# Swapping side chains on a nanobody against an Imm63 protein

Our target is an Imm63 family immunity protein from Pseudomonadota, or possibly one domain of it. The site is mostly helical, with greasy side chains set among charged ones.

Here is the target: MVASIHEIQSMVDELGKIVDAPKSSLIVLSAPADDGAPYVELHDNSFSYVSSERGYEIYNKSTGSLDELLYWIMSRVVRQMAVKYELDNRAGNCDTRRVYFSRFVQLLGEIKPEWAELARQDVDEILKSSPYLDS

And here is our starting nanobody: QVQLQESGGGLVQAGGSLRLSCAASGTISWIIGMGWYRQAPGKEREFVATIYSGGKTKYADSVKGRFTISRDNAKNTVYLQMNSLKPEDTAVYYCAVLILSPSRLIYWGQGTQVTVSS

The predicted pose of the binder on its target:
């Protein structure tokens, strides 16, 4: 393993500064809080990003890529910011997810341009099964 | 290893201009930001300006409107155009490159002296 939790936390803190993320949203957990908040597990050659609630696993993603792990962590941070932004900027006659998804992609691209493309792909997957409903 | 080559410092009269540059080379895998900090004698190093790989810029309040940061991505080079210089801008200016890696996040230049005479 080439990254510790402390090193991951330091990287997340620096990435958070780029988008002015709330400091409390940047805390990297290394053990289950069991309330849905994800935590990081370290393995010899990989990372797991795990969410659980009341003893039930909600998701468990694994990667050998530090970039992908940081994308997952920062996606959660940015999602919280985009929800706040969407609530503050709602348009009454549009699917408000347009504001949310646009902000989500924008913020991730501010951190790393390649992440904007990943974020757009993630949004496109959601929209395939849940298209916009403007009226 | 990352090598930073700074240039452009010097002595200038108040109201004058200087342009700093800093080129990053070596084992550069992921530069997420490049920028400048400065340190006056007896003071802590303070933030001046940063440009991130996504294009966003940030400036300290004390330099907004006078300093402009820009980047040549092909050369991994950051520039700081400093206009309307004041004696309080006198400091050693350090190039700072933010590179995500497990062992080190920020690489610092050796610093270049900027002296603004009244």
């Amino acid at each position: 393993m080439v990254a510790s939790i402390h090193e991951i936390q330091s990287m997340v803190d620096e990435l958070g500064k780029i988008v002015d993320a709330p400091k409390s949203s940047l805390i990297v957990l290394s053990a289950p809080a069991d309330d849905g908040a994800p935590y990081v597990e370290l393995h010899d050659n990989s990372f797991s990003y795990v969410s659980s609630e009341r003893g039930y696993e909600i998701y468990n993603k694994s990667t050998g890529s530090l970039d992908e792990l940081l994308y997952w962590i920062m996606s959660r941070v940015v999602r919280q910011m985009a929800v706040k932004y969407e609530l503050d900027n709602r348009a009454g006659n549009c699917d408000t997810r347009r504001v949310y998804f646009s902000r989500f992609v924008q913020l991730l691209g501010e951190i790393k341009p390649e992440w904007a493309e990943l974020a757009r792909q993630d949004v496109d997957e959601i929209l395939k099964s849940s298209p916009y409903l403007d009226s | 290893q990352v090598q930073l080559q700074e240039s452009g410092g010097g002595l200038v009269q108040a109201g004058g201009s200087l342009r700093l540059s800093c080129a990053a080379s070596g084992t550069i895998s992921w530069i997420i930001g490049m920028g400048w900090y400065r340190q006056a004698p007896g003071k802590e190093r303070e933030f001046v300006a940063t440009i991130y790989s996504g294009g966003k810029t940030k400036y300290a309040d004390s330099v907004k409107g006078r300093f402009t940061i820009s980047r040549d991505n092909a050369k991994n080079t950051v520039y700081l155009q400093m206009n309307s210089l004041k004696p309080e801008d006198t400091a050693v200016y350090y190039c700072a490159v933010l590179i995500l890696s497990p062992s080190r996040l920020i690489y610092w230049g050796q610093g270049t002296q900027v002296t603004v005479s009244s």

Numbering runs sequentially along each chain, not by an antibody scheme. Every structure and binding outcome here is computed, not measured.

At the outset, the binder's W30, in CDR1, rests against target K112 and W115. In CDR2, Y52 meets target I18, while K56 and K58 pair with target D20. CDR3 lies across target A3, M11, E14 and L15. Each step is compared with the best design so far, the baseline.

## W30F/L98V/P102L

Under W30F/L98V/P102L, predicted binding is far worse. The swaps shrink the side chains facing target W115 and E14, and replace the rigid proline beside target A3 and L66. No reliable bound arrangement emerges, so we can't single out a cause.

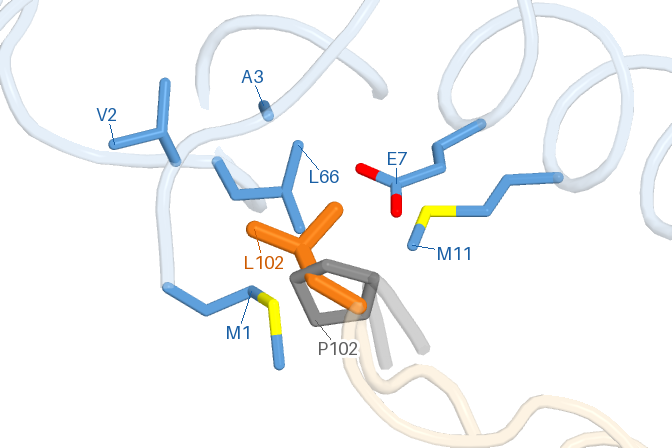
P102L near target A3, E7, M11 and L66, with the old side chain gray, the new one orange and target residues blue. Dashes in these pictures mark polar contacts in a single prediction; only those that persist from model to model count as bonds in the text.

## S53G/L100T/P102T

With S53G/L100T/P102T, predicted binding deteriorates sharply, again without a dependable placement. Binder S53 only grazes the target, but L100 lies against target M11 and L15. A smaller, polar threonine may cover that greasy patch poorly, though it isn't tested alone.

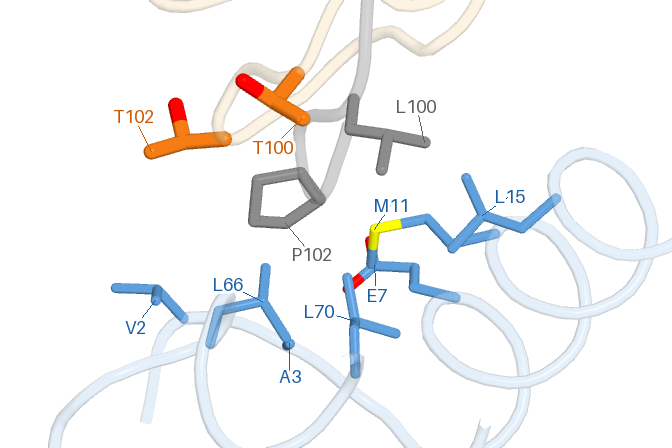
P102T and L100T, overlaid on the earlier design's pose, near target A3, M11, L15 and L66.

## Y52I/S53V/S101I

Here Y52I/S53V/S101I greatly lowers predicted binding. We remove the ring against target I18 and put branched hydrocarbons where serines skim target I111 and M11. The resulting complex is too uncertain to explain the loss.

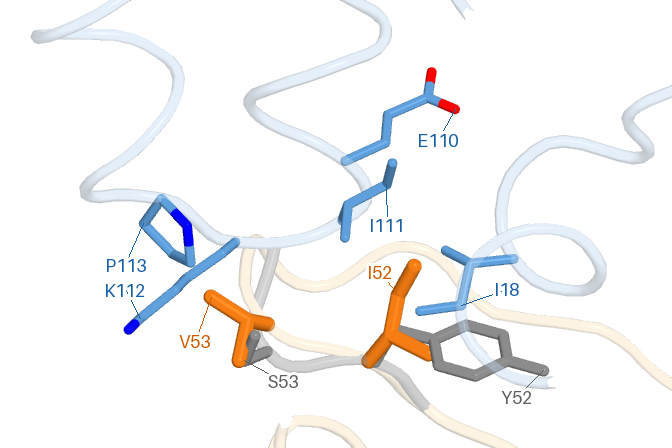
S53V and Y52I, overlaid on the earlier design's pose, near target I18, I111 and P113.

## L98K/S101N/P102R

Due to L98K/S101N/P102R, the modelled interaction is reinforced, and we have a new baseline. Binder L98 merely leans on target E14, whereas K98 forms a salt bridge with it. R102 keeps proline's contact with target A3, reaches M11, hydrogen-bonds to the M1 and V2 backbone, and pairs with E7. N101, like the serine, just brushes target M11.

Matching these acids plausibly helps, even though binder K56 loses its bridge to target E110.

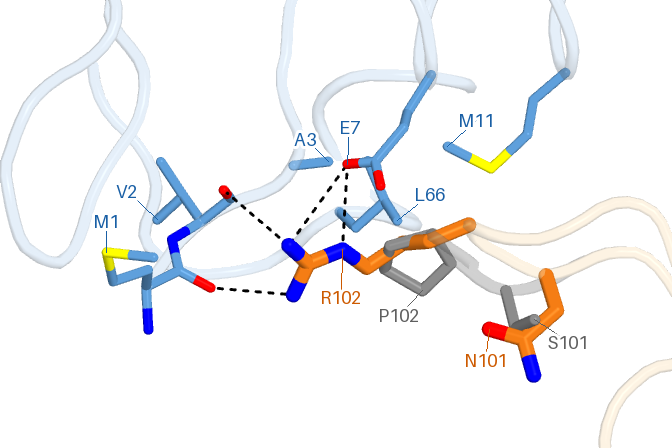
P102R and S101N near target M1, V2, A3, E7 and M11.

## S53D/N101G/R104K

The S53D/N101G/R104K variant is a stronger predicted binder than the baseline, and replaces it. Binder D53 trades a hydrogen bond to the target's I111 backbone for contact with P113, close to the like-charged E114. G101 still only skims target M11. K104 bridges to target E14, though near the positive K17, where arginine had no lasting partner. With such mixed changes, no one swap earns the credit.

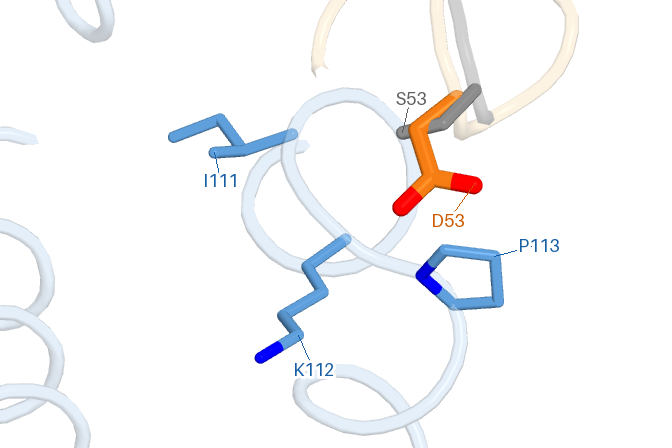
S53D beside target I111, K112 and P113.

## R102F

If you make R102F, predicted binding goes down, so the arginine stays. Phenylalanine touches target M1, A3, E7, M11 and L66, but gives up the backbone hydrogen bond and the E7 salt bridge. Since this swap comes alone, we can infer that greasy contact doesn't make up for those polar interactions.

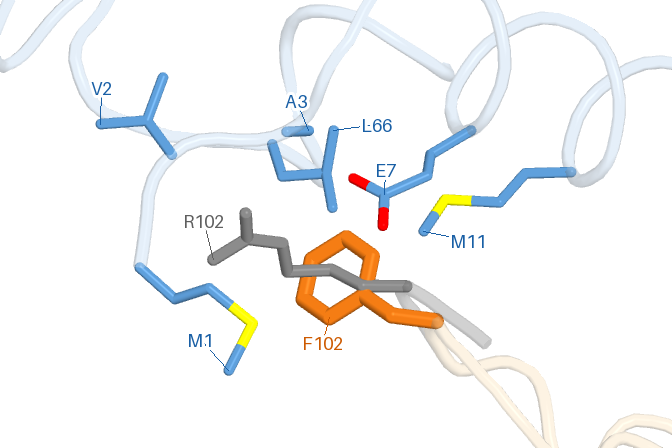
R102F among target M1, A3, E7, M11 and L66.

## K98R

Under K98R, predicted binding is essentially unaffected, and we keep the lysine. Both side chains bridge to target E14, suggesting that the charge matters more than the group carrying it.

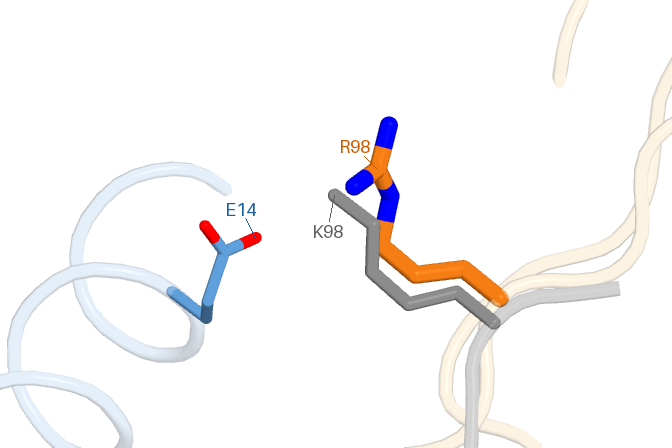
K98R beside target E14.

## Y52F/G54A/R102S

With Y52F/G54A/R102S, predicted binding deteriorates badly. Binder F52 still meets target I18, and A54 presses against target E110 and P113, which glycine only brushed. S102 loses all of arginine's contacts, including the bridge to target E7. That probably contributes, given R102F, but the other swaps may cost something too.

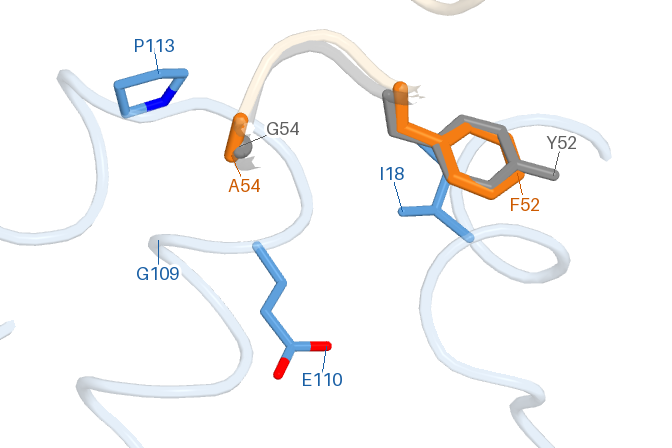
G54A and Y52F near target I18, E110 and P113.

## S103G

Here S103G raises predicted binding and joins the baseline. Neither residue holds a contact with the target, so contacts don't explain the gain. Perhaps glycine lets CDR3 bend more comfortably.

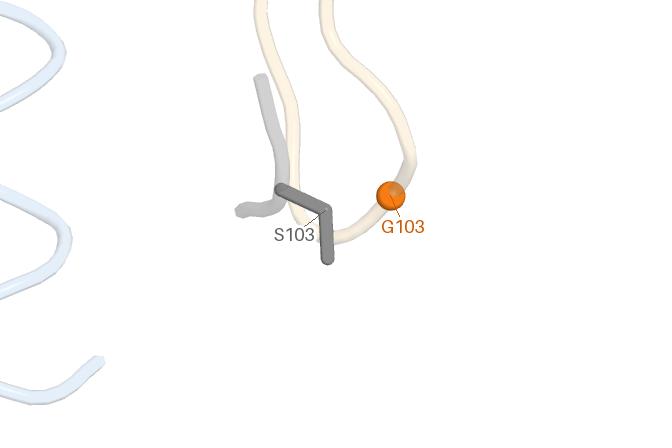
S103G, with no target residue close enough to draw.

## Y52F/L100F/G101E

Due to Y52F/L100F/G101E, the modelled interaction is severely undermined. Binder F52 keeps target I18, and F100 adds target E14 to leucine's M11 and L15. E101 finds no partner, and binder L105 slips off target E14. The ring at 100 may crowd the loop, or the new acid may sit poorly by an acidic helix.

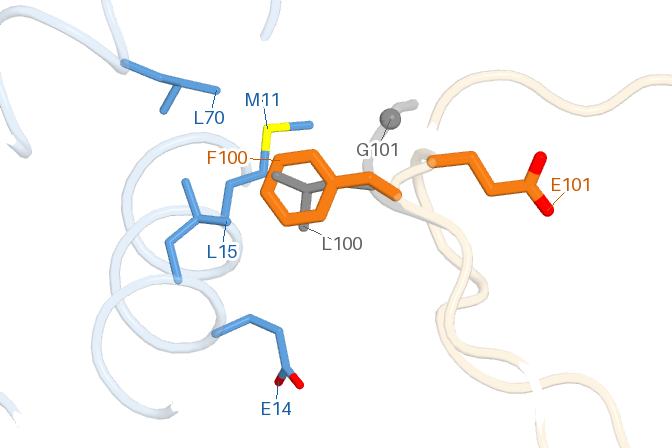
L100F and G101E near target M11, E14 and L15.

## Y52W/L100K/R102F

The Y52W/L100K/R102F variant is a much weaker predicted binder than the baseline, and it docks differently. Binder W52 leaves target I18 and grazes I58. K100 abandons the greasy patch to pair with target D122, near the like-charged K61, and F102 holds nothing steadily. Disturbing several anchors together probably costs the original fit.

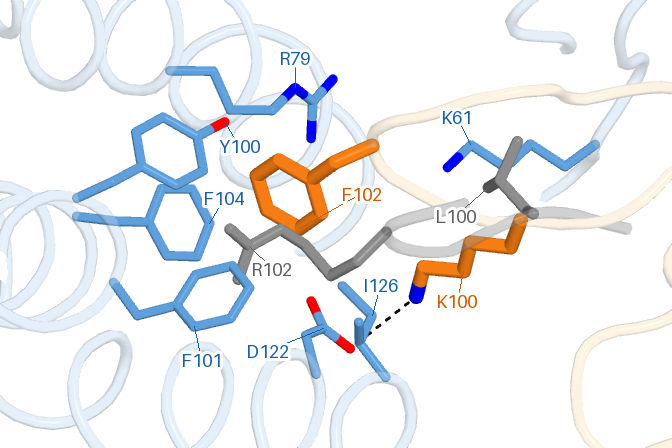
R102F and L100K, with the old binder overlaid on the variant's pose, near target K61, R79 and D122.

## G54K

If you make G54K, predicted binding goes down steeply, with no trustworthy docking. In the baseline, binder G54 makes a backbone-to-backbone hydrogen bond with target E110. Lysine might seem a good match for that glutamate, but such a close approach likely leaves little room for a side chain, or needs glycine's flexibility.

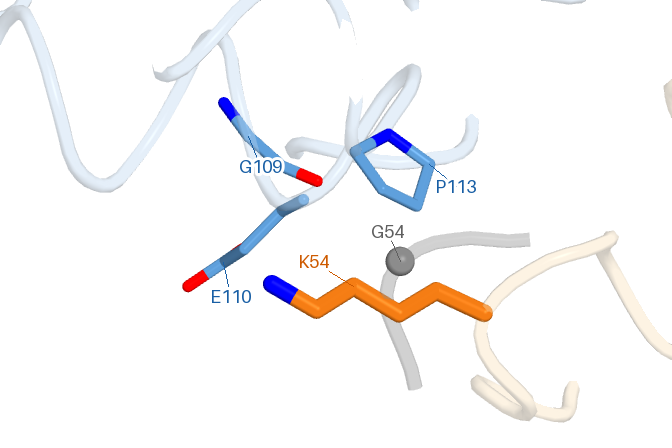
G54K near target G109, E110 and P113.

## Y52F/D53I/G101Q

Under Y52F/D53I/G101Q, predicted binding is far worse. Each new residue keeps its predecessor's neighbor, target I18, P113 and M11 respectively, and the charge conflict with target E114 disappears. Elsewhere, binder W30 exchanges target I111 for L70, L105 leaves target E14, and K56 loses its bridge to target E110, which the baseline has regained. The damage may therefore be indirect.

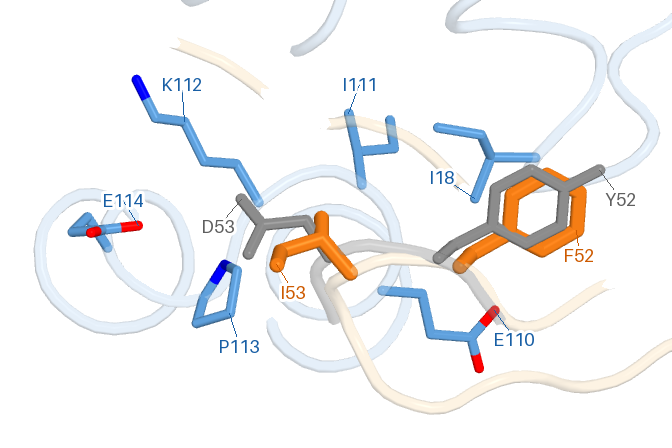
D53I and Y52F near target I18, P113 and E114.

## W30Y/G54Y/G101W

With W30Y/G54Y/G101W, predicted binding deteriorates greatly, and no credible complex forms. We replace the tryptophan nestled among target L15, I111, K112 and W115, and put large rings where glycines face target E110 and M11. Crowding at 54 would fit the G54K result, though any of these swaps could contribute.

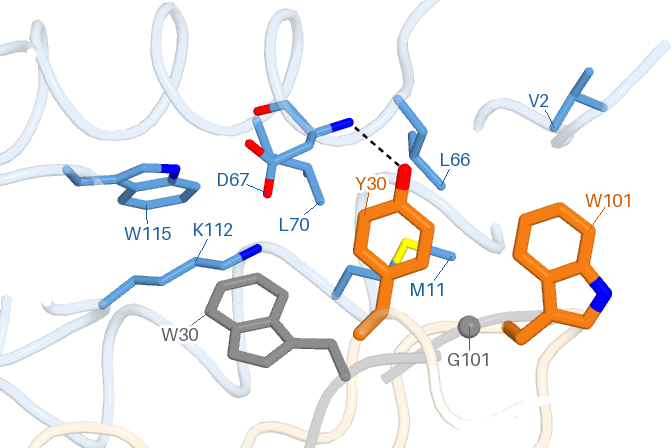
W30Y and G101W near target M11, L70, K112 and W115.

## W30F/I32L/K104R

Here W30F/I32L/K104R lowers predicted binding by a wide margin. Binder F30 retains target L15, K112 and W115 but misses I111. L32, like isoleucine, only skirts target E14, L15 and I18, and neither residue at 104 now has a stable partner. Binder K56 and L105 again lose target E110 and E14. The smaller ring may seat the binder less well, but it isn't isolated.

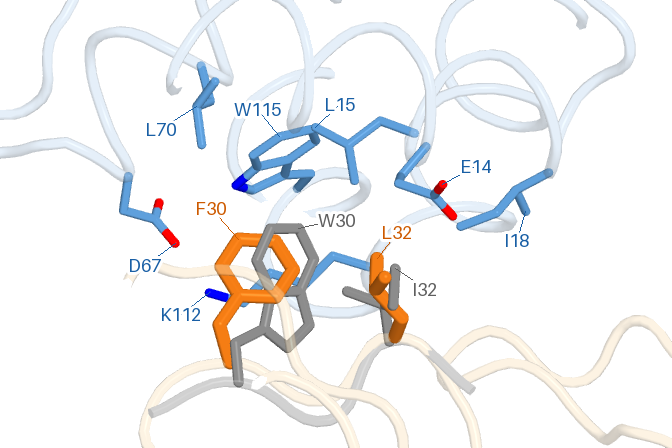
W30F and I32L near target L15, I18, K112 and W115.

## I32L/Y52F/D53R

Due to I32L/Y52F/D53R, the modelled interaction is heavily undermined. Binder L32 moves closer to target E14, while F52 lets go of target I18. R53 stays against target P113 but gains no bridge to E114, and binder K56 and L105 lose the same contacts as before. Every variant containing Y52F fares poorly, though that swap never comes alone.

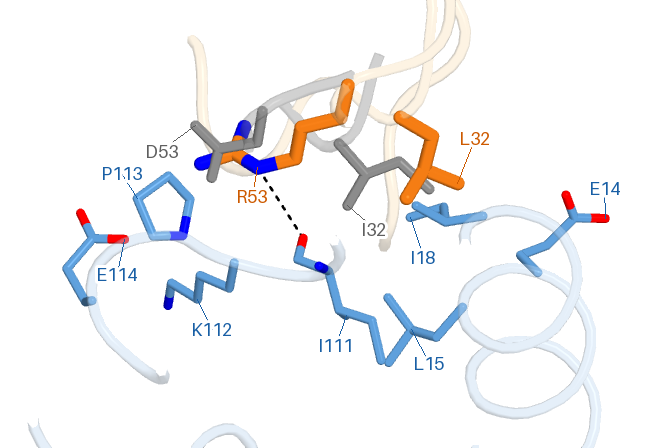
D53R and I32L near target E14, I18, P113 and E114.

## What this target wants

The best design carries S53D/L98K/S101G/P102R/S103G/R104K relative to the start. Its predicted binding is far better, and its interface is modelled with confidence.

Its sequence is: QVQLQESGGGLVQAGGSLRLSCAASGTISWIIGMGWYRQAPGKEREFVATIYDGGKTKYADSVKGRFTISRDNAKNTVYLQMNSLKPEDTAVYYCAVKILGRGKLIYWGQGTQVTVSS

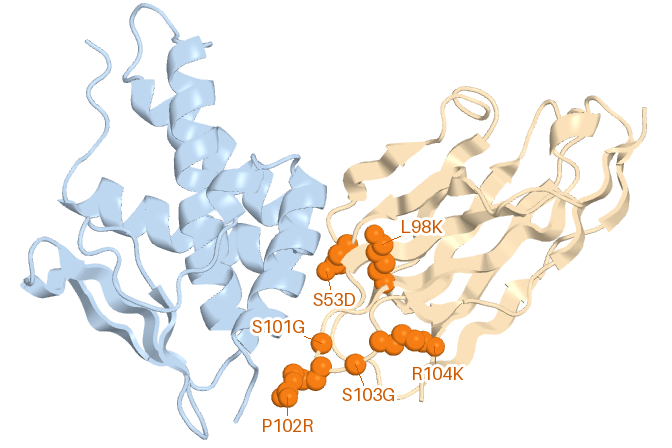
The final complex, target pale blue and binder pale orange, with side chains that differ from the start as orange spheres.

The predictions favor positive side chains facing the target's acids. That means arginine at binder 102 for target E7 and the nearby backbone, lysine or arginine at 98 for target E14, and the lysines at 56 and 58 for target D20, with 56 also reaching E110.

The best model also keeps binder W30 against target L15, I111, K112 and W115, Y52 against I18, and L100 against M11 and L15. These positions change only in combinations, so their individual importance is less certain.

Glycine is favored at binder 54 and 103, while D53, G101 and K104 are supported only as a group. Above all, the predictions argue against a long side chain at 54, and against trading the charge and hydrogen bonding of R102 for greasy contact.